A surface that mixes greasy and charged side chains sets a binder two chemical tasks: cover the nonpolar atoms closely, and offer partners to the polar groups it takes away from water. Our target, a bacterial protein of the 2'-5' RNA ligase family, presents such a surface, with exposed hydrophobic residues on a helix flanked by arginines. The binder is a nanobody, numbered sequentially along its chain.

Target sequence: MDQLSALACQSVMACTLPPHITLYSEPLDGAPDASQEQVIDRLQKLADCRQPVQLWPKAIEATRIYTQSLVLRFNTGARAELFPWFIQLRQRSASDCGYRLDPHLSLLYCQDTLERRQELAQRLPLPEGPLLFHRISAVTHPLTINGPADIAACFTIHTCSLS

Starting nanobody: QVQLQESGGGLVQAGGSLRLSCAASGRISDSFVMGWFRQAPGKEREFVATVDWDEGYTVYADFVKGRFTLSRDNAKNMVYLQMNSLKPEDTAVYYCGAVDFDDDDEDGTNELYWGQGTQVTVSS

Modelled complex:
Amino acid sequence: MDQLSALACQSVMACTLPPHITLYSEPLDGAPDASQEQVIDRLQKLADCRQPVQLWPKAIEATRIYTQSLVLRFNTGARAELFPWFIQLRQRSASDCGYRLDPHLSLLYCQDTLERRQELAQRLPLPEGPLLFHRISAVTHPLTINGPADIAACFTIHTCSLS
Amino acid sequence: QVQLQESGGGLVQAGGSLRLSCAASGRISDSFVMGWFRQAPGKEREFVATVDWDEGYTVYADFVKGRFTLSRDNAKNMVYLQMNSLKPEDTAVYYCGAVDFDDDDEDGTNELYWGQGTQVTVSS
């Protein structure tokens, strides 16, 4: 089942999914305002009153999950930063199988073993400063992402810049 | 089960100040985030300020511009919003909202709590 997700993105990149934090995700066929025009309008209204998202890195982790092969985690302040986005997105949702907010940024998608992922995680430096996310995007994607073909199925409906 | 109770609303002249309070009852975890939202007639509820319960990290809406200060008292399970330099545009019902990121409701989302709201009216 395809999903409609709102992402906070660091910058414009030439790739399908730039470095991002998922703010909310819901089934596409259950989304009350799923037409492209409605998605664009609501995303713009959400962005008009908001500053860039600022998050402070805490740790780099490796996991068995493909979309979190190597993932950056943030301090507890991340929840306070993201709550306004989460709540306004959730208020519009049908609320039948909603998203649980879990602040993380995927650094790399790979299909190596957990051991190899853990070795790489130990070598990567933790970013020292805050990360800033200047854009929000509405993206459709498969519910399950297990490889590059699923990444290629992602489609950005619209991106708004934050002041 | 968490319940939120707002107080401190009222009528004030432009340039004046009010202090809103939100009392949370029930068990509060380290993953708790509380904040203030407001809703003017005919408009959507909009974010004012939030704070995480663990480290006290605060976030303010852009329109606050240093006029409002959010604080908390963990011992009393209280969150306060000090509102200074009030403008007629600040007239709204102010709601205390909270989410516990460690608790889920039965539909798989984080547990969300709202107070009943307190009216703030700023006259010119």
């Amino acid at each position: 089942m395809d999903q409609l997700s709102a992402l906070a993105c660091q910058s414009v990149m030439a790739c399908t999914l730039p470095p991002h934090i998922t703010l909310y995700s819901e089934p596409l066929d259950g989304a009350p305002d799923a037409s492209q025009e409605q998605v664009i309008d609501r995303l713009q209204k959400l962005a008009d009153c908001r500053q860039p998202v600022q998050l402070w890195p805490k740790a780099i982790e490796a996991t068995r999950i493909y979309t979190q092969s190597l993932v950056l985690r943030f301090n507890t302040g991340a929840r306070a930063e993201l709550f306004p986005w989460f709540i306004q997105l959730r208020q519009r949702s049908a609320s039948d199988c909603g998203y649980r907010l879990d602040p993380h940024l995927s650094l790399l998608y790979c299909q190596d073993t957990l051991e190899r992922r853990q070795e790489l995680a130990q070598r990567l430096p933790l970013p020292e400063g805050p990360l800033l996310f200047h854009r929000i995007s509405a993206v459709t994607h498969p519910l399950t992402i297990n490889g590059p073909a699923d990444i290629a199925a992602c489609f950005t409906i619209h991106t708004c810049s934050l002041s | 089960q968490v319940q939120l109770q707002e107080s401190g609303g009222g009528l004030v002249q432009a340039g004046g100040s009010l202090r809103l309070s939100c009392a949370a009852s029930g068990r509060i975890s380290d993953s708790f985030v509380m904040g203030w939202f407001r809703q003017a007639p005919g408009k959507e509820r909009e974010f004012v300020a939030t704070v995480d319960w663990d480290e006290g990290y605060t976030v303010y809406a852009d329109f606050v511009k240093g006029r409002f200060t959010l604080s908390r008292d963990n011992a009393k399970n209280m969150v306060y919003l000090q509102m200074n330099s009030l403008k007629p545009e600040d007239t709204a019902v102010y709601y205390c909202g909270a989410v516990d990121f460690d608790d889920d409701d039965e539909d798989g989302t984080n547990e969300l709590y709202w107070g009943q709201g307190t009216q703030v009216t700023v006259s010119s």

Every structure here is a model, and every verdict on binding is a prediction drawn from the modeled interface, with nothing measured.

At the start, the nanobody's Val33, Phe37, Phe47, Val99, Leu112 and Trp114 gather around the target's Phe83, Pro84 and Ile87. CDR2 meets the target's Thr76 through Glu81, while CDR3 reaches its Arg90 and Arg100. Each candidate is made from, and compared with, the best design so far, called the incumbent.

We begin with D105S in CDR3, which leaves the ranking about where it was. Neither aspartate nor serine holds a steady contact with the target, so removing the charge has little to disturb. The starting design remains the incumbent.

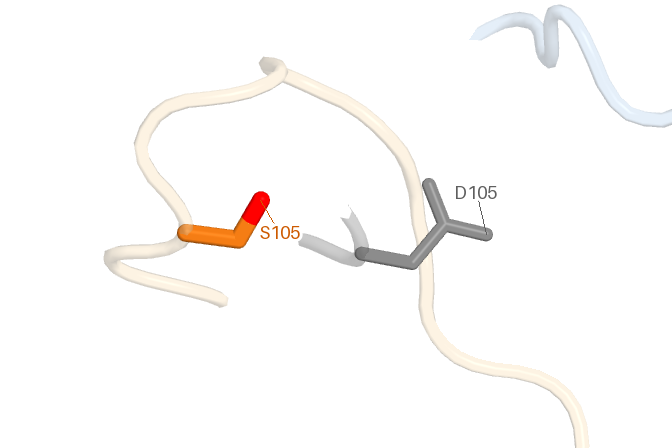
D105S, with the old binder overlaid on the new pose, the old side chain gray and the new one orange; target residues, blue in close-ups, are too distant to appear. These views use one predicted model apiece and draw its polar contacts as dashes; the text goes by what most predictions agree on, which may be fewer bonds.

T109P, also in CDR3, ranks better and becomes the incumbent. Threonine hydrogen-bonds to the target's Arg90 and touches its Gly98. Proline gives up that bond but rests against both residues, and the backbone of the neighboring Gly108 gains a hydrogen bond to the target's Arg100. Proline restricts backbone rotation, so it may favor a loop shape that suits this surface.

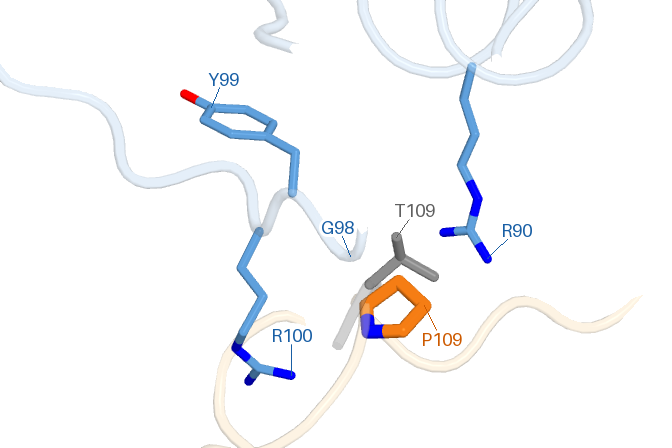
T109P beside the target's Arg90, Gly98, Tyr99 and Arg100.

Tried on this new background, D105S is again predicted to be harmless, without being helpful. Asp105 now makes a backbone hydrogen bond to the target's Arg100, whereas serine only grazes that residue. The bond appears dispensable, and the incumbent stays.

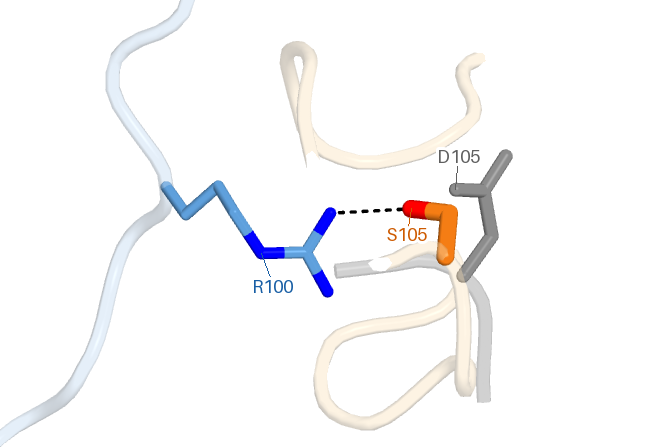
D105S near the target's Arg100.

With Y57H/E106D/E111K, computed binding goes up, and all three mutations are carried forward. In CDR2, histidine does what tyrosine did, touching the target's Trp56, Gly77 and Glu81 and hydrogen-bonding to Glu81. In CDR3, position 106 still only brushes the target's Arg100, and position 111 has no steady partner. Elsewhere, the binder's Asp52 gains contact with the target's Gly77, and Asp54 a hydrogen bond to its Thr76. CDR2 may sit more snugly, but no single mutation can be credited.

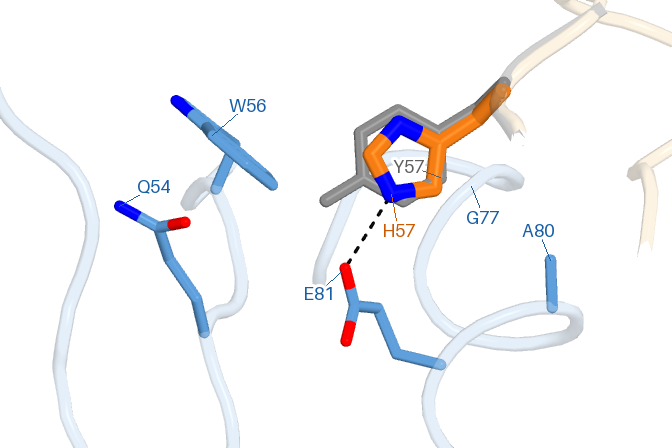
Y57H with the target's Gln54, Trp56, Gly77, Ala80 and Glu81.

L112E makes no appreciable difference to the ranking. This CDR3 leucine lies against the target's Phe83, Ile87 and Arg90, and glutamate trades those contacts for a salt bridge to Arg90. The binder's Asn110 also loses its contact with the target's Phe86 and its bond to Arg90. The ion pair plausibly just repays what is lost, and leucine is kept.

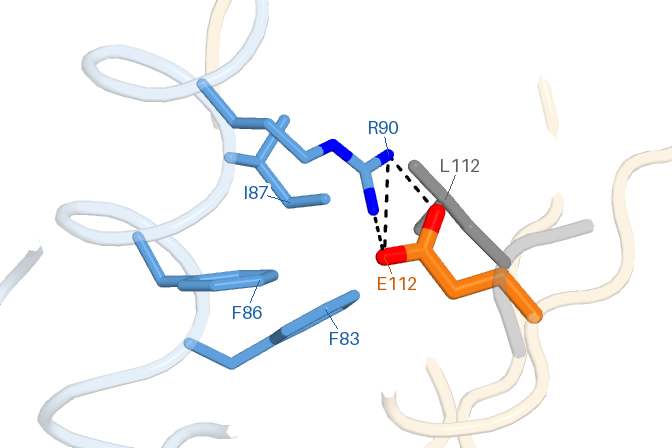
L112E among the target's Phe83, Phe86, Ile87 and Arg90.

The CDR2 mutation V51M is likewise neutral by the score and is set aside. Valine and methionine both merely skim the target's Ala80, so the longer side chain finds no new surface to cover.

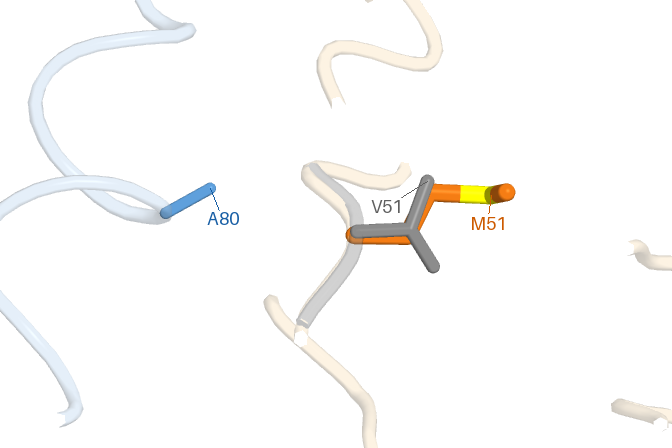
V51M near the target's Ala80.

V33Y/P109K/L112Y ranks far worse. In CDR1, tyrosine keeps valine's contacts with the target's Arg79, Ala80 and Phe83 and adds a hydrogen bond to the Ala80 backbone. Lys109 touches the target's Gly98 as proline did, and Tyr112 shifts from its Phe83 to Phe86. Although the binder's Phe47 and Val59 gain contacts, its Thr50 loses a hydrogen bond to the Ala80 backbone and contact with Pro84, and its Asp52 loses a bond to Thr76. Added bulk may be displacing CDR2, though the three mutations cannot be separated here. All are discarded.

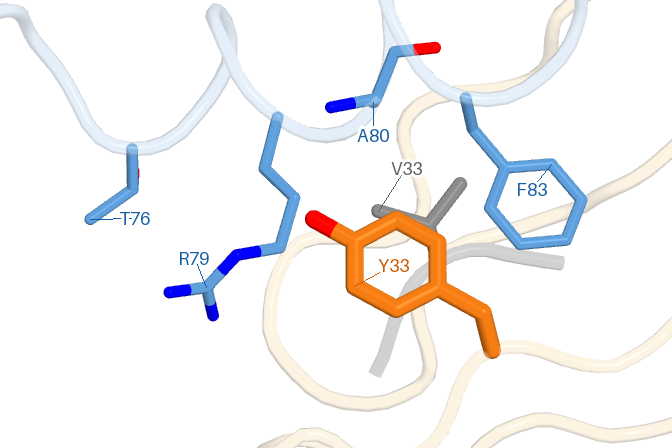
V33Y with the target's Thr76, Arg79, Ala80 and Phe83.

Computed binding holds level with D54A/D103N/D106N, so the incumbent stands. Ala54 still touches the target's Thr76 but cannot hydrogen-bond through its side chain. Asn103 gains a backbone bond to the target's Arg100, and Asn106 stays at the fringe of that residue. Three negative charges disappear at no net cost, which suggests that an acid is not valuable simply because the target has arginines.

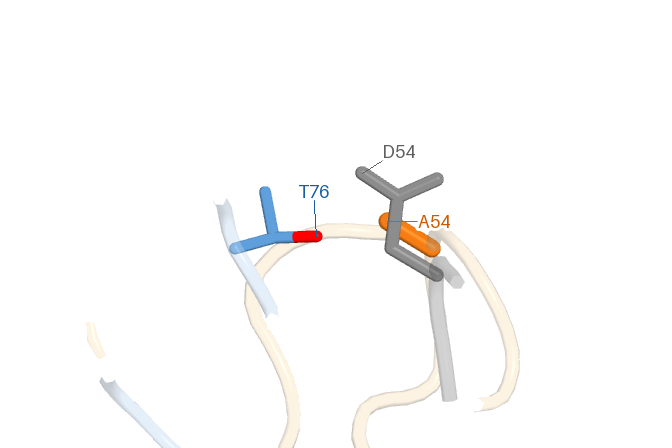
D54A beside the target's Thr76.

D30N/E55Q/L112I also ties with the incumbent and is not retained. Position 30 in CDR1 hardly reaches the target's Arg79 in either form. Gln55 keeps glutamate's contact with the target's Asn75 and its bond to the Gly77 backbone, but lets go of Thr76. Ile112 keeps the target's Ile87 and Arg90 while losing Phe83. These conservative exchanges trim contacts that the interface can apparently spare.

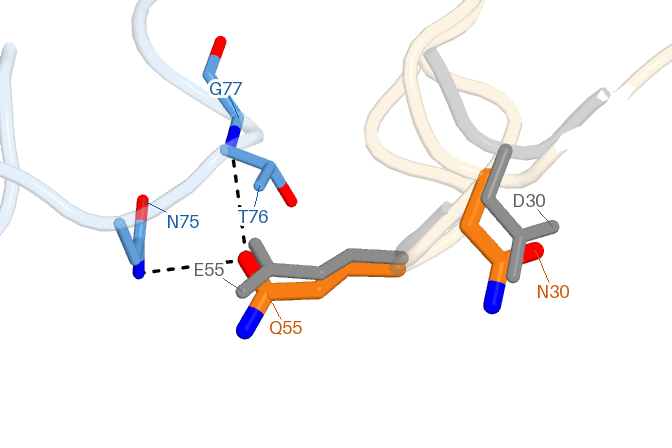
E55Q and D30N, with the target's Asn75, Thr76 and Gly77.

D54T/N110H/L112R is predicted to be very harmful and is rejected. Thr54 loses aspartate's hydrogen bond to the target's Thr76. His110 keeps asparagine's bond to the target's Leu101 backbone but drops the one to Arg90. Arg112 leaves the target's Phe83 and puts positive charge beside its Arg90. In the framework, Arg45 loses a backbone bond to the target's Gln91, and Trp114 loses contact with its Ile87. Charge repulsion is a reasonable suspect, since glutamate at 112 is tolerated, but this candidate does not isolate it.

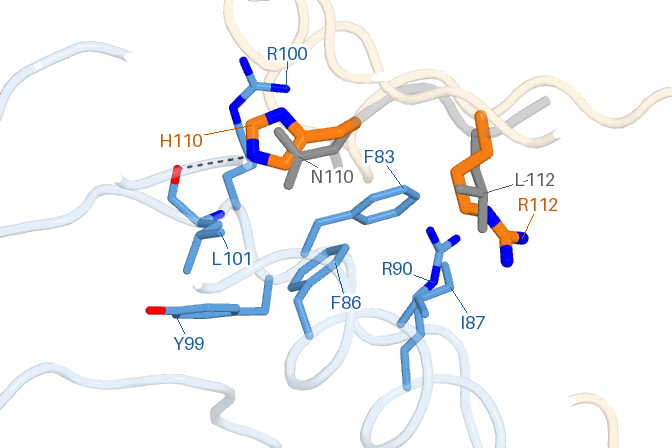
N110H and L112R with the target's Phe83, Phe86, Ile87, Arg90, Tyr99, Arg100 and Leu101.

The reversion P109T ranks about the same. Both residues touch the target's Gly98, and the backbone bond from the binder's Gly108 to the target's Arg100 disappears with the proline. Proline stays, but its earlier advantage seems to depend on the surrounding sequence, and that bond alone cannot explain it.

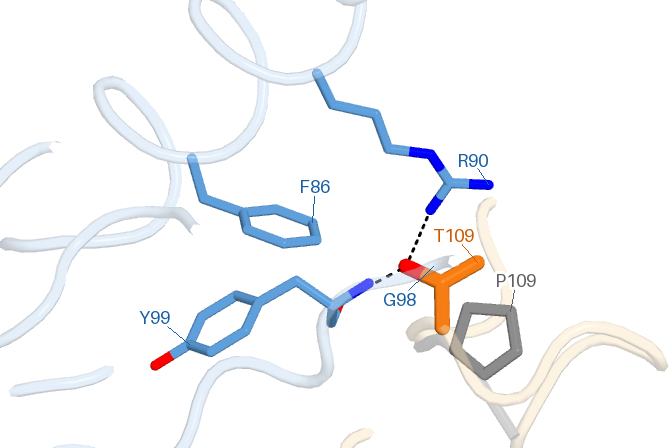
P109T near the target's Phe86, Arg90, Gly98 and Tyr99.

V99L in CDR3 is superior by the score and becomes the incumbent. Valine touches only the target's Phe83, while leucine, one carbon longer, reaches Phe86 as well. Covering both aromatic rings with a nonpolar side chain is the likely benefit. The surroundings adjust too: the binder's Asp30 gains a backbone bond to the target's Arg79, and its Glu44 and Phe47 meet the target's Gln91 and Arg50, respectively. Meanwhile the binder's Asp54 loses its bond to Thr76, and Asn110 releases Phe86 and Arg90.

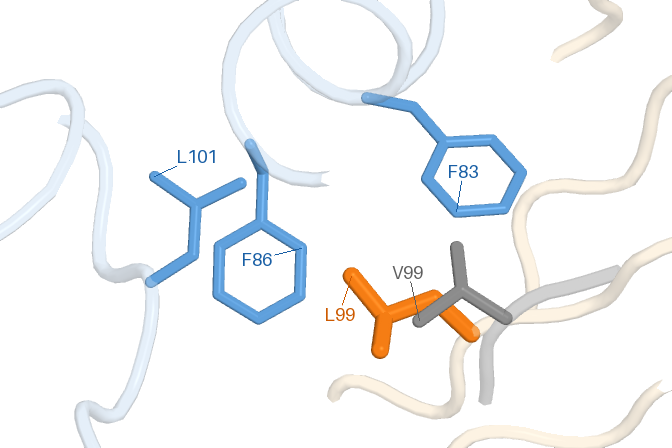
V99L with the target's Phe83, Phe86 and Leu101.

V33I also adds one carbon, and computed binding drops sharply. Isoleucine touches the same target residues as valine: Arg79, Ala80 and Phe83. Yet the binder's Thr50 loses its bond to the Ala80 backbone, and the new Glu44 and Phe47 contacts vanish. A salt bridge from the binder's Asp52 to Arg79 and a restored bond from Asn110 to Arg90 do not compensate. The Thr50 bond also broke in the Tyr33 candidate, so we infer that this space is already full. Valine stays.

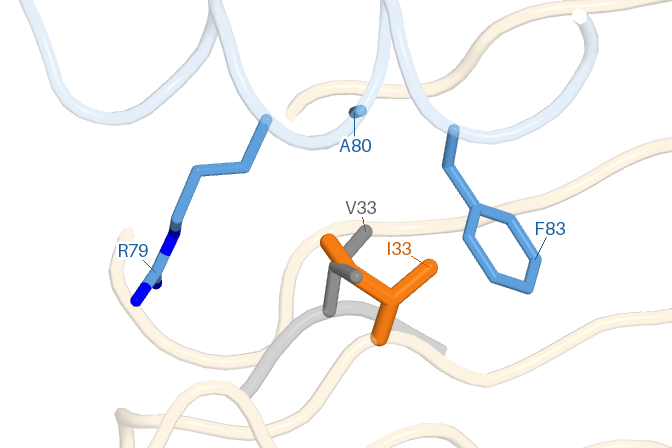
V33I against the target's Arg79, Ala80 and Phe83.

The charge reversal E55R is predicted to be harmless but brings no gain. Arginine still lies against the target's Asn75 and Thr76, without glutamate's bond to the Gly77 backbone. The binder's Asp54 regains its bond to Thr76, while Phe47 loses the target's Arg50. This edge of CDR2 seems indifferent to charge, and glutamate remains.

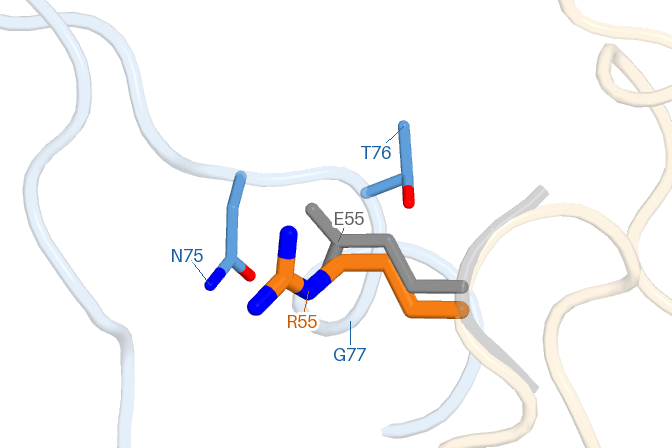
E55R beside the target's Asn75, Thr76 and Gly77.

N110D leaves computed binding essentially unchanged and is passed over. Asparagine touches the target's Arg100 and Leu101 and hydrogen-bonds to the Leu101 backbone. Aspartate instead forms a salt bridge with the target's Arg90, while the binder's Leu99 picks up contact with Leu101. The new carboxylate also lies near the target's Asp96, so attraction and repulsion may offset each other.

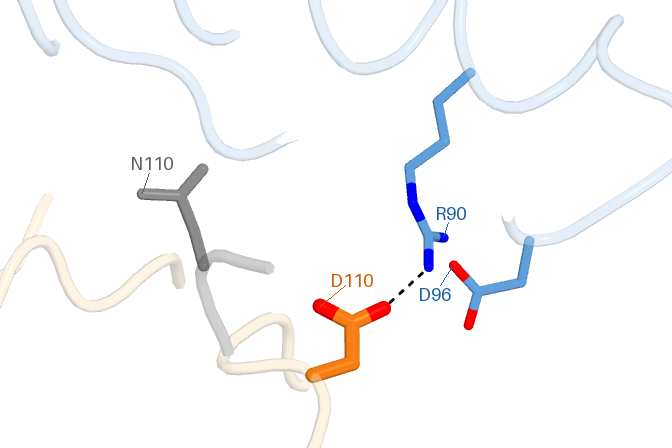
N110D with the target's Arg90 and Asp96, the old binder overlaid on the new pose.

N110L ranks level with the incumbent too. Leucine abandons asparagine's partners and settles against the target's Phe86 and Arg90, whose long side chain offers a nonpolar stretch. An amide, an acid and a hydrocarbon thus do about equally well through different contacts. Asparagine is kept.

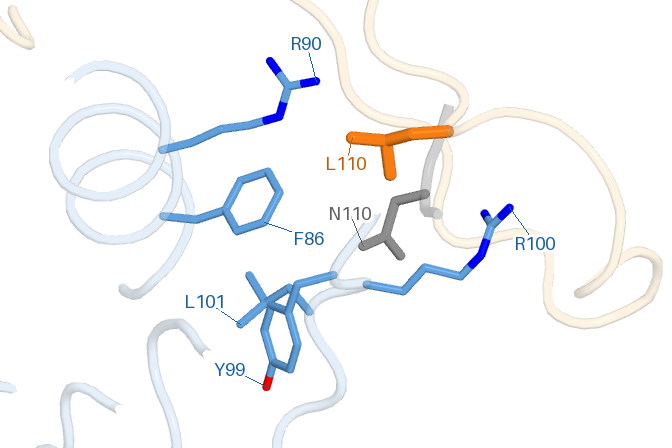
N110L among the target's Phe86, Arg90, Tyr99, Arg100 and Leu101.

Reverting with H57Y is neither helpful nor harmful in the prediction. Both rings touch the target's Gly77 and hydrogen-bond to its Glu81. Tyrosine adds contact with the target's Trp56, and the binder's Asp105 gains a backbone bond to Arg100. Histidine stays, though the tie cautions against crediting it with the earlier triple mutant's gain.

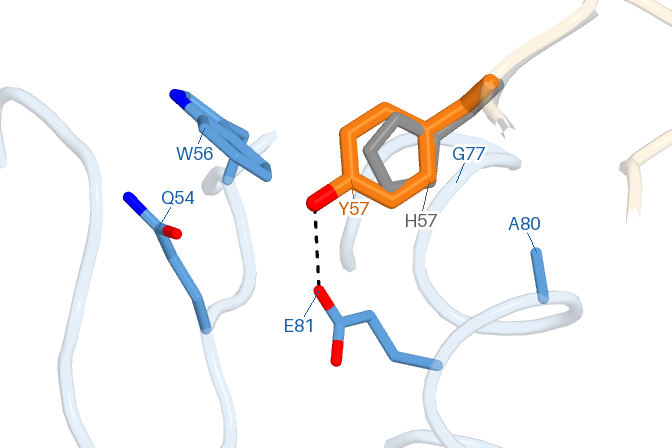
H57Y with the target's Gln54, Trp56, Gly77, Ala80 and Glu81.

V51P/D52G/F101Q is greatly inferior by the score. Pro51, like valine, scarcely meets the target's Ala80. Gly52 lacks the side chain that hydrogen-bonded to the target's Thr76. In CDR3, Gln101 bonds to the target's Arg100 but surrenders phenylalanine's contacts with its Arg79, Leu101 and Pro103. The binder's Asp30, Glu44 and Phe47 lose contacts as well, though Asp62 gains one with the target's Cys49. Lost nonpolar cover, a lost hydrogen bond and a backbone distorted by proline could each contribute. The incumbent is retained.

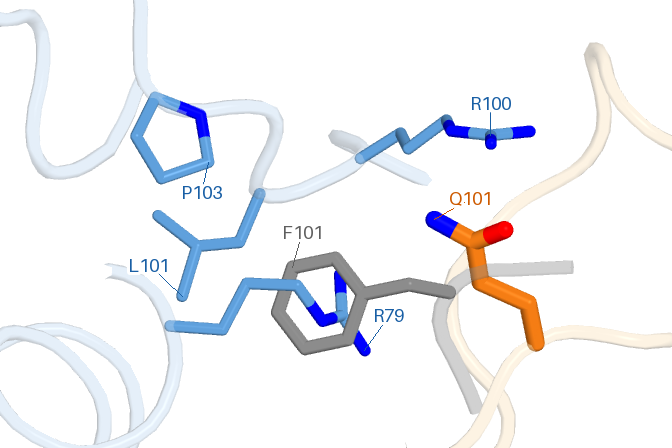
F101Q with the target's Arg79, Arg100, Leu101 and Pro103.

The best design overall is therefore the V99L candidate, carrying Y57H/V99L/E106D/T109P/E111K. It ranks far better than the start, and its interface is predicted with confidence.

Its sequence is: QVQLQESGGGLVQAGGSLRLSCAASGRISDSFVMGWFRQAPGKEREFVATVDWDEGHTVYADFVKGRFTLSRDNAKNMVYLQMNSLKPEDTAVYYCGALDFDDDDDDGPNKLYWGQGTQVTVSS

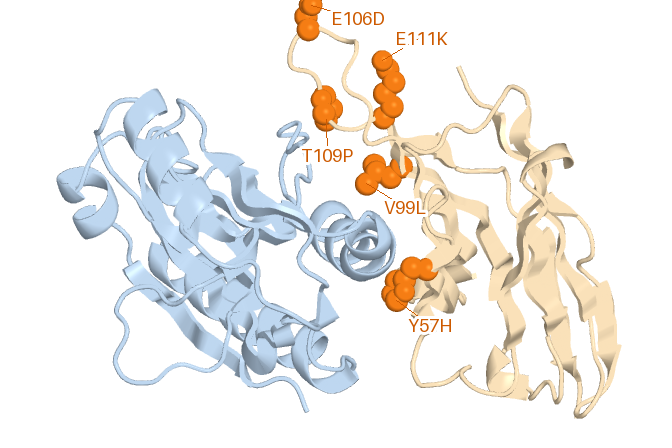
The final complex, target pale blue and binder pale orange, with side chains that differ from the start shown as orange spheres.

What, then, does this target want? The predictions favor closely fitted nonpolar cover over its Phe83, Pro84, Phe86 and Ile87. On the binder, that means leucine at 99 to reach both phenylalanines and valine at 33, where even isoleucine appears too large. Phe37, Phe47, Leu112 and Trp114 complete the cover, although the framework residues are never varied.

Around this center, the models favor preserving the binder's Thr50 bond to the target's Ala80 backbone, and a hydrogen-bonding ring, histidine or tyrosine, at 57 facing the target's Glu81. Asp52 and Phe101 are prudent to keep, though the evidence comes only from a combined change. Proline at 109 helps in one background and is optional in another. Binder positions 55, 105 and 110 accept varied chemistry, and new salt bridges to the target's Arg90 bring no net predicted gain. The predictions argue against extra bulk at 33 and, less certainly, against positive charge at 112 or stripping the side-chain contacts from 52 and 101.